A tryptophan in a surface loop is the most distinctive residue of this site on the target, a DNA polymerase beta domain protein region from the Terrabacteria group. The site also includes a helix bearing histidine, lysine and another tryptophan. The binder is a nanobody, and both chains are numbered sequentially, without an antibody scheme. All structures and binding effects here are computed predictions, not laboratory measurements.

Target sequence: MTTTLNRNFNVPLKKIAEFCHKWEIIEFAVFGSILRDDFSSDSDIDCLVKFSENSYWSLFDRVKMKEELALILNRKVDLVNRKSIENSENWLRKQEILKTNKVIYVKE

Starting nanobody: EVQLVESGGGLVQPGGSLRLSCAASGFTFSIYAFSWVRQAPGKGLEWIGRIAAPGKTNYNPSLESLVTISRDNSKNTLYLQMNSLRAEDTATYYCARVPIGYPIGDINNPNIVWGQGTTVTVSS

Predicted structure:
């Protein structure tokens, strides 16, 4: 099953759900240009993820996550931890991301 | 149907080593986390450790030096290696498929899927 995030971009929901379960992600959202008219074939996909409270992933693990997700989405990705955004002192970026993101997966 | 089947239990002498296996079927093994749990005669359940889908492990601190958990996603099999076994390690050993979003070491969640267990006896 897929969902359309942009006129020319569909998301494979089953693969996203399996990815999230593997990496103990309880909420997966997108933000940034994928949700706007300036999204292009060269744009990265900005992903906002919430991890299970008791999970911990190294920097090496995060590289593996980005590589796997890029294969799933057939695009370069940026993975942003939701907790980092919620704790950010950059209030403008925080407000923009938290207000405009689109959730596409939530743990059942 | 989801099944977990442990094997490799038996009688072993003190100081010995043993590797237990857990064969899984009926679900996508590679995206699930698993725990090993044991129950000594007359005692409650004791959590041994957990292995996440990508392979990261967490152990009960009291057992950390004695056990190693691994997985082989190509064989849908979970392993528990135990070394320097003592009489107090006599127990029934269970593998368990554990849900995400709960504390590591949780053994009370109703969504845990348990195997039937394999018995290890450490005796002269």
């Amino acid at each position: 099953m897929t969902t359309t995030l942009n006129r020319n971009f569909n998301v494979p929901l089953k693969k996203i759900a399996e990815f999230c379960h593997k990496w103990e992600i309880i909420e997966f959202a997108v933000f940034g240009s994928i949700l706007r008219d300036d999204f292009s074939s060269d744009s990265d996909i900005d992903c906002l993820v919430k991890f299970s409270e008791n999970s911990y992933w190294s920097l090496f693990d995060r590289v593996k996550m980005k590589e796997e997700l890029a294969l799933i989405l057939n695009r370069k990705v940026d993975l942003v931890n939701r907790k980092s955004i919620e704790n950010s002192e950059n209030w403008l970026r925080k407000q923009e991301i938290l207000k405009t993101n689109k959730v596409i997966y939530v743990k059942e | 149907e989801v099944q977990l089947v442990e094997s490799g239990g038996g009688l072993v002498q003190p100081g010995g080593s043993l590797r237990l296996s857990c064969a899984a079927s009926g679900f996508t093994f590679s995206i699930y986390a698993f725990s090993w749990v044991r129950q000594a005669p007359g005692k409650g359940l004791e959590w041994i450790g957990r292995i996440a889908a990508p392979g990261k492990t967490n152990y009960n601190p009291s057992l950390e030096s004695l056990v190693t958990i691994s997985r082989d996603n190509s064989k849908n099999t979970l392993y528990l290696q135990m070394n320097s076994l003592r009489a107090e390690d006599t127990a029934t050993y269970y593998c368990a498929r554990v849900p995400i979003g709960y504390p590591i070491g949780d053994i009370n969640n109703p969504n845990i899927v348990w195997g039937q267990g394999t018995t290890v006896t450490v005796s002269s």

At the start, the nanobody's first binding loop, CDR1, lies against target helix residues E18, H21 and K22. CDR2 spans that helix and the loop carrying W57, while CDR3 reaches from H21 and E24 to N54. Each mutant is made from, and compared with, the best design so far, called the current lead.

## Tyrosine at 50

In CDR2, R50 forms a salt bridge with target E24. What does R to Y at position 50 do?

The substitution is predicted to be severely damaging, and the mutant cannot be placed reliably on the target. Tyrosine can donate a hydrogen bond but has no positive charge, so loss of the charge pair is the likely cause.

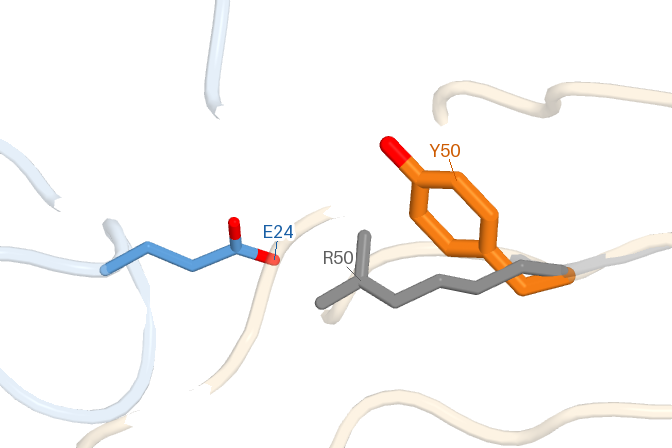
R to Y at position 50, laid onto the earlier design's pose, with the old side chain gray, the new one orange and target E24 blue. In every panel, a dashed line is a polar contact in that particular model; the text goes by what most predictions agree on, which may be fewer bonds.

## Methionine at 54

P54 of CDR2 rests against target K22, W23 and W57. How does P to M at position 54 fare?

It is expected to hurt badly. No dependable binding arrangement emerges, perhaps because a long, flexible side chain cannot stand in for proline's compact ring.

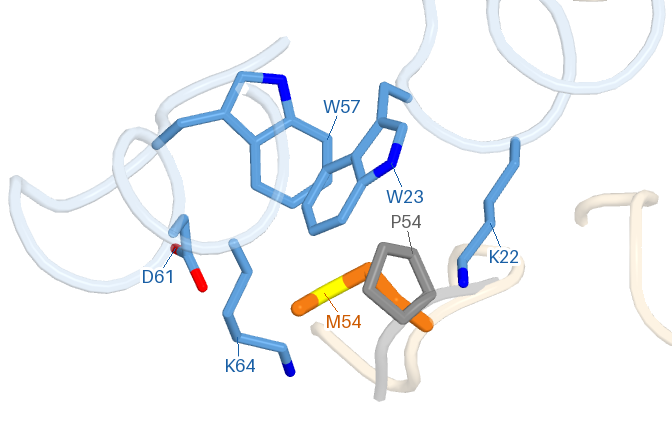
P to M at position 54, with target K22, W23, W57, D61 and K64.

## Threonine at 100

In CDR3, I100 lies against target H21, E24 and K107. What follows from I to T at position 100?

The change is predicted to be damaging, so the starting design remains the current lead. The mutant's placement is uncertain. Even charged side chains offer carbon surfaces for packing, and a small, polar threonine probably covers them less well.

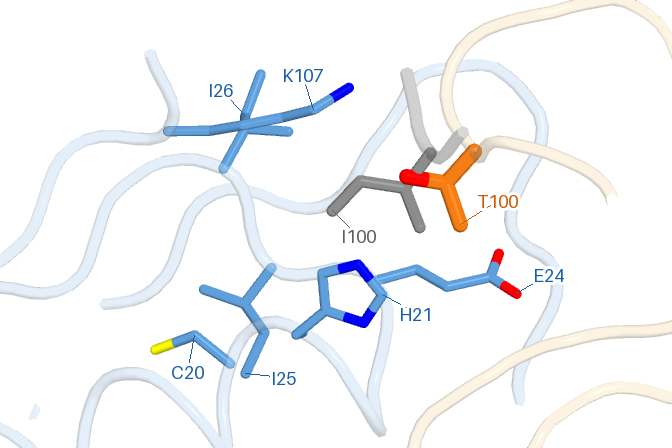
I to T at position 100, among target residues including H21, E24 and K107.

## Positions 56, 100 and 111

This mutant combines K to R at position 56, I to F at position 100 and N to G at position 111. In CDR2, K56 hydrogen-bonds to the backbone of target Y56 and leans on Y56 and W57. In CDR3, I100 meets target H21, E24 and K107, while N111 has no lasting contact. How do the three do together?

They are predicted to be advantageous, and all are carried forward. R56 keeps lysine's contacts and adds a salt bridge to target D61, while F100 extends isoleucine's reach to target I25 and I26. Binder A52 now meets target W57, although binder G101 loses a backbone hydrogen bond to target S52. Arginine's length and phenylalanine's broad ring are plausible contributors, but no single substitution can be credited.

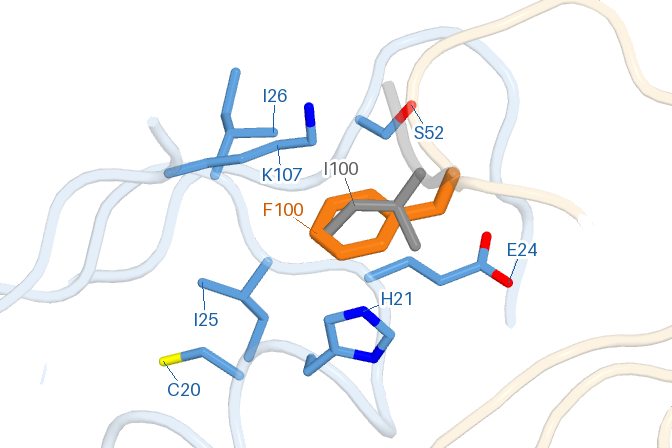
I to F at position 100, among target residues including H21, E24, I25, I26 and K107.

## Methionine at 34

F34 of CDR1 makes no sustained contact with the target. Does F to M at position 34 matter?

It is expected to help, and this mutant becomes the current lead. M34 has no sustained contact either, so its contacts do not explain the gain. An effect on the nanobody's own packing is one possibility.

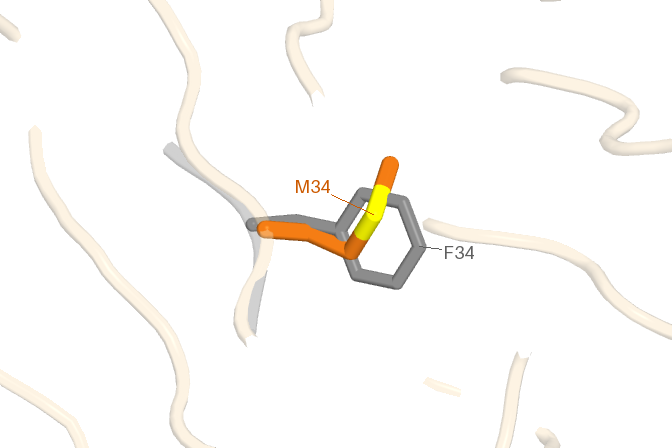
F to M at position 34, with no target residue close enough to show.

## Phenylalanine at 56

Binder R56 now hydrogen-bonds to target S58 and the Y56 backbone, and pairs with D61. What comes of R to F at position 56, beside the target's aromatic residues?

This is predicted to be highly damaging. The ring only grazes target Y56 and W57, although binder I104 settles against target N54. Phenylalanine's side chain offers neither charge nor hydrogen bonds, which this patch appears to reward.

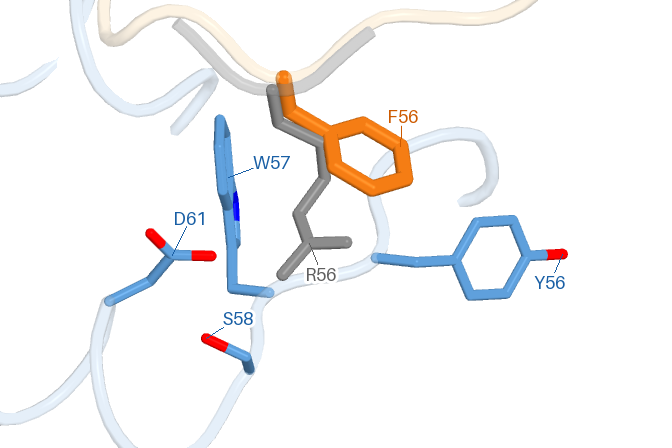
R to F at position 56, with target Y56, W57, S58 and D61.

## Serine at 102

Y102 in CDR3 makes a backbone hydrogen bond to target N54. What is the effect of Y to S at position 102?

The substitution is expected to hurt. S102 only brushes N54, and the hydrogen bond is gone. Serine has the same backbone atoms, so the larger side chain may have helped position the loop.

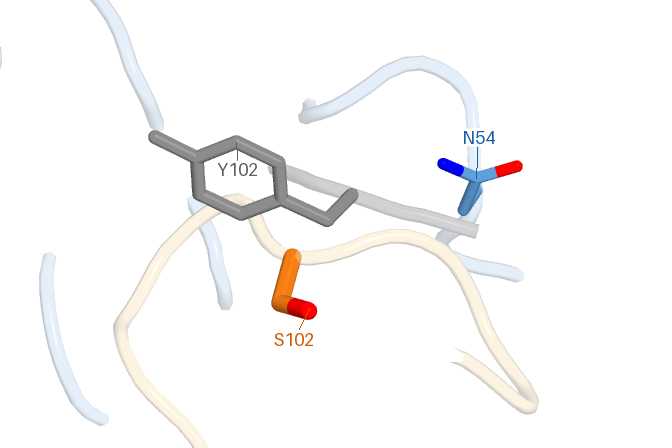
Y to S at position 102, beside target N54.

## Methionine at 54 in a new setting

Binder P54 still sits against target K22, W23 and W57, but the nanobody has changed around it. How does P to M at position 54 do now?

Once more it is predicted to be severely damaging, with no trustworthy placement. The preference for proline over methionine seems independent of the substitutions adopted so far.

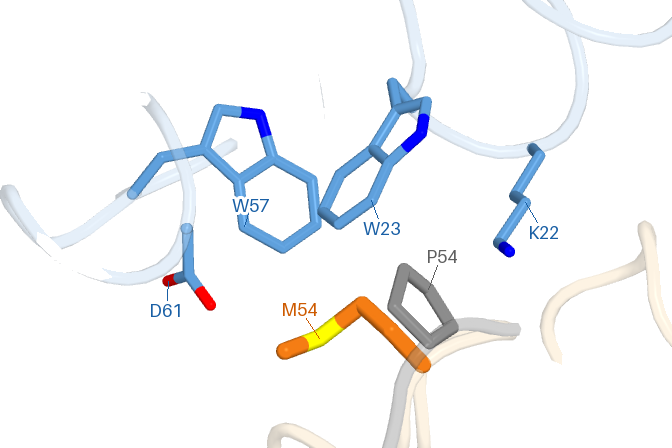
P to M at position 54, with target K22, W23, W57 and D61.

## Positions 32, 100 and 104

Y32 of CDR1 rests on target H21. In CDR3, F100 covers target H21, E24, I25, I26 and K107, and I104 skims N54. What happens with Y to M at position 32, F to T at position 100 and I to S at position 104?

Together they are expected to hurt greatly, and the complex cannot be modelled with confidence. Removing aromatic rings from around H21 may be responsible. That fits the earlier threonine result, though the effects cannot be separated here.

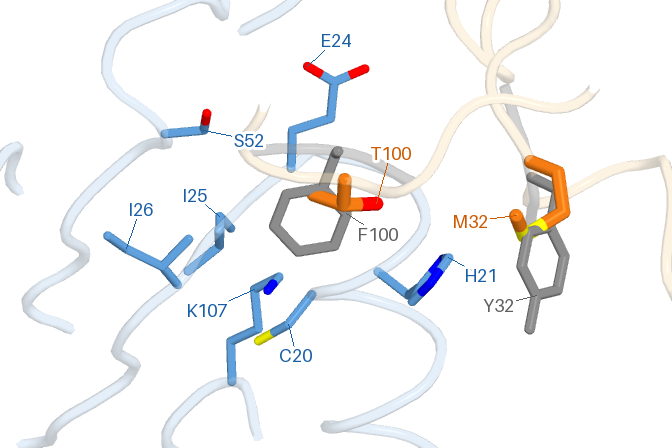
F to T at position 100 and Y to M at position 32, with target residues including H21, E24 and K107.

## Valine at 54

Valine is close in size to binder P54, which nestles against target K22, W23 and W57. What does P to V at position 54 bring?

It is predicted to be strongly damaging. V54 touches the same residues, but binder A52 loses target W57, and binder R56 loses its hydrogen bond to target S58. Taken with methionine, this suggests that proline's constrained backbone shapes CDR2 for its neighbours.

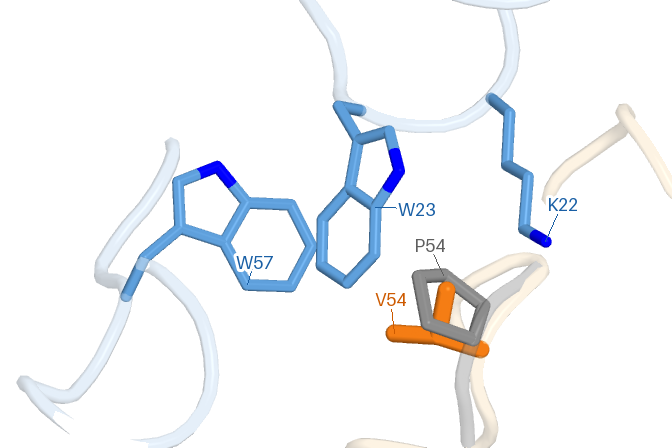
P to V at position 54, with target K22, W23 and W57.

## Tryptophan at 56

Binder R56 engages target S58, D61 and the Y56 backbone. Tryptophan is aromatic and can also donate a hydrogen bond, so how does R to W at position 56 fare?

This mutant is expected to hurt binding considerably. The new ring lies on target Y56 without arginine's polar bonds, and binder A52 parts from target W57. Binder G101 and I104 gain contacts with target S52 and N54, respectively, apparently too little to compensate. Both aromatic results suggest a need for positive charge and hydrogen bonding.

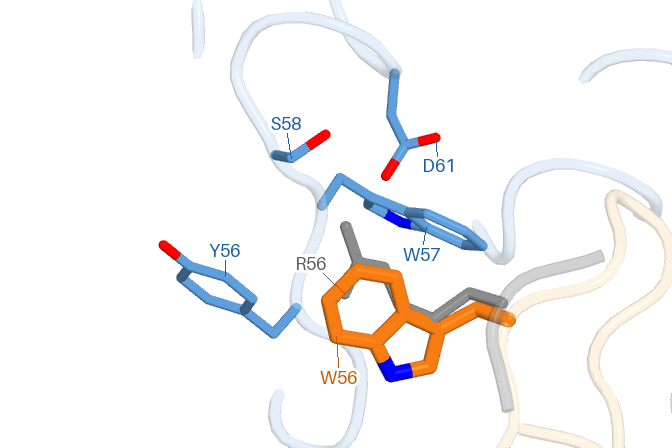
R to W at position 56, with target Y56, W57, S58 and D61.

## Proline at 104

I104 of CDR3 makes only glancing contact with target N54. What about I to P at position 104?

The substitution is predicted to be advantageous and joins the current lead. P104 has no persistent target contact, but the backbone hydrogen bond to N54 passes from binder Y102 to G101. Proline may steady the loop in a more suitable shape.

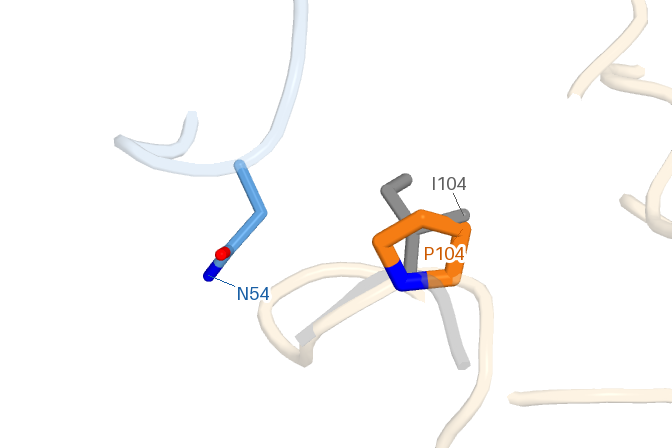
I to P at position 104, near target N54.

## Another combination at 56, 100 and 111

Binder R56 now contacts target W57, D61 and the Y56 backbone, F100 covers target H21, E24, I25 and K107, and G111 has no regular partner. What results from R to K at position 56, F to P at position 100 and G to N at position 111?

The set is predicted to be very damaging, and no reliable complex emerges. Two substitutions simply restore starting residues, which casts suspicion on P100, with its small surface and restricted backbone. Its effect is not isolated, however.

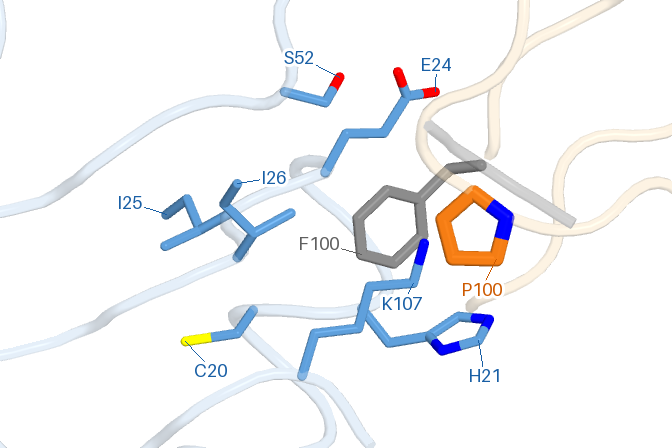
F to P at position 100, among target residues including H21, E24, I25 and K107.

## Asparagine at 102

Binder Y102 now only grazes target N54. Does Y to N at position 102 make a difference?

It is expected to hurt. N102 makes no lasting contact, and binder G101 loses its hydrogen bond to N54, though binder P104 moves against that residue. As with serine, the result suggests that tyrosine supports the loop's shape.

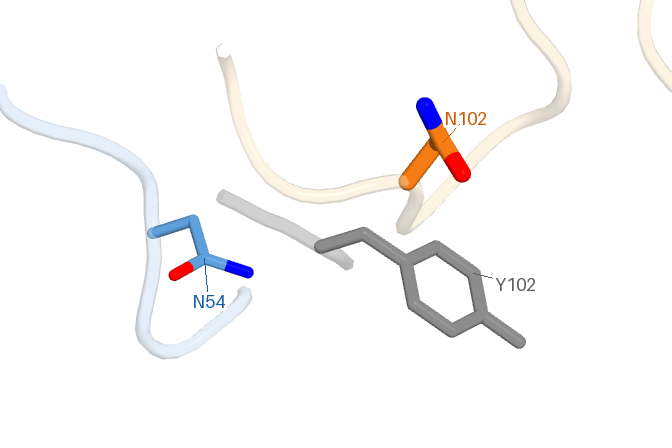
Y to N at position 102, near target N54.

## Valine at 107

I107 of CDR3 has no consistent contact with the target. How does I to V at position 107 turn out?

It is predicted to be tolerated, with essentially no change, and the current lead keeps isoleucine. Valine likewise finds no steady partner, so trimming one carbon probably disturbs little.

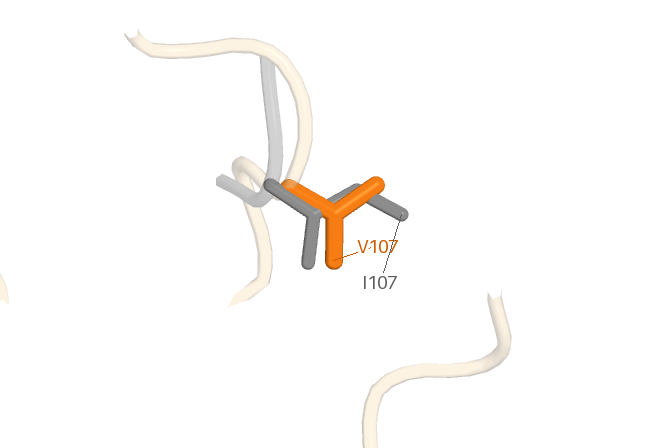
I to V at position 107, with no target residue near enough to show.

## Positions 56, 100 and 103

Binder R56 meets target Y56, W57 and D61, F100 meets target H21, E24, I25 and K107, and P103 of CDR3 lightly touches target N54. What follows from R to K at position 56, F to L at position 100 and P to K at position 103?

The combination is expected to hurt severely. K56 keeps the hydrogen bond to target Y56 but lacks the D61 salt bridge, and L100 packs much as phenylalanine did, with target I26 replacing I25. Binder K103 and P104 lie against N54, while G101 loses its hydrogen bond there. The lost polar bonds may matter, but the blame cannot be divided.

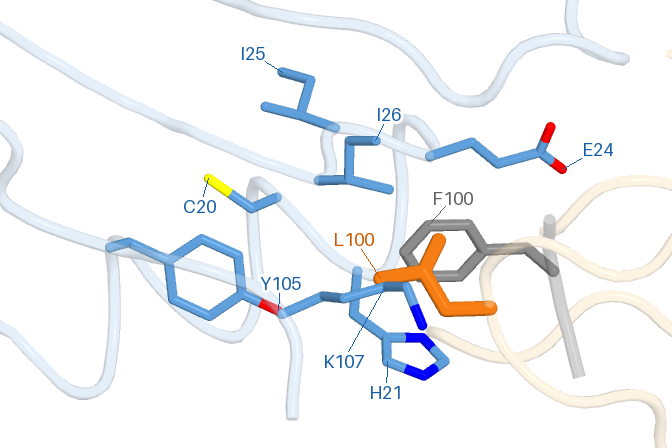
F to L at position 100, among target residues including H21, E24, I25, I26 and K107.

## Serine at 103

Binder P103 just reaches target N54. What does P to S at position 103 do on its own?

It is predicted to be highly damaging. S103 touches N54 just as faintly, so the contacts offer no explanation. Serine may leave CDR3 too flexible.

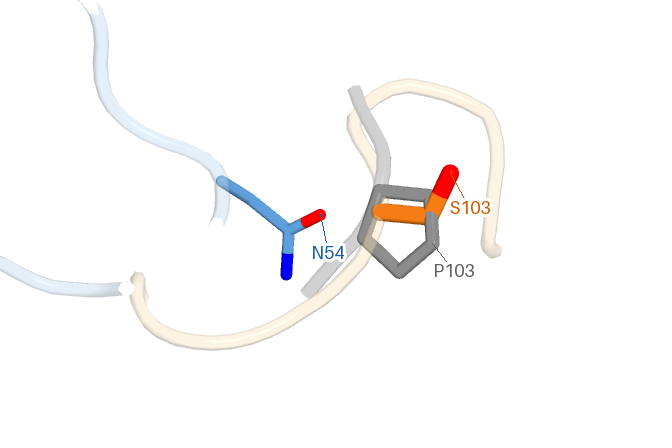
P to S at position 103, beside target N54.

## What this target wants

The best design overall is the mutant that introduced I to P at position 104. It also carries F to M at position 34, K to R at position 56, I to F at position 100 and N to G at position 111. Together these are predicted to be strongly advantageous over the start, with moderate confidence in the modelled interface.

Final nanobody: EVQLVESGGGLVQPGGSLRLSCAASGFTFSIYAMSWVRQAPGKGLEWIGRIAAPGRTNYNPSLESLVTISRDNSKNTLYLQMNSLRAEDTATYYCARVPFGYPPGDINNPGIVWGQGTTVTVSS

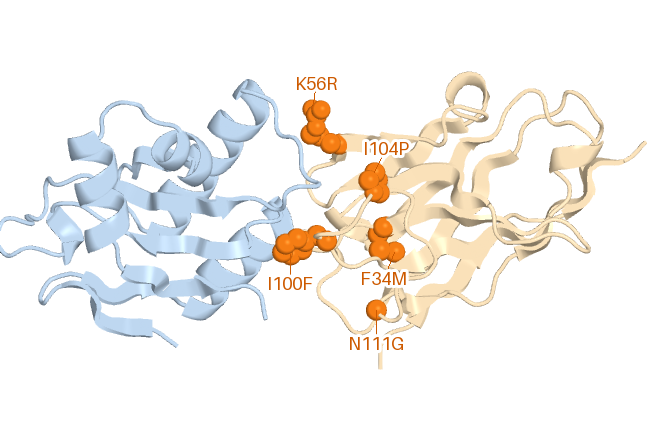
The whole final complex, with the target pale blue, the binder pale orange and side chains that differ from the start as orange spheres.

In CDR2, the predictions favor positive charges facing the target's acids: R50 for E24, and R56 for D61 and the nearby Y56 backbone. Between them they favor proline at 54, against target K22, W23 and W57. At binder position 100 they lean toward a large hydrophobic side chain over target H21, E24, I25 and K107, although phenylalanine is never tested alone. Binder I31 and Y32 cover the target helix, but their individual preferences remain open.

The predictions also favor binder residues with little direct contact: M34, and the run of Y102, P103 and P104 that probably presents the G101 backbone to target N54. They argue against aromatic replacements for either arginine, threonine at 100, small polar residues at 102, and giving up the prolines at 54 and 103.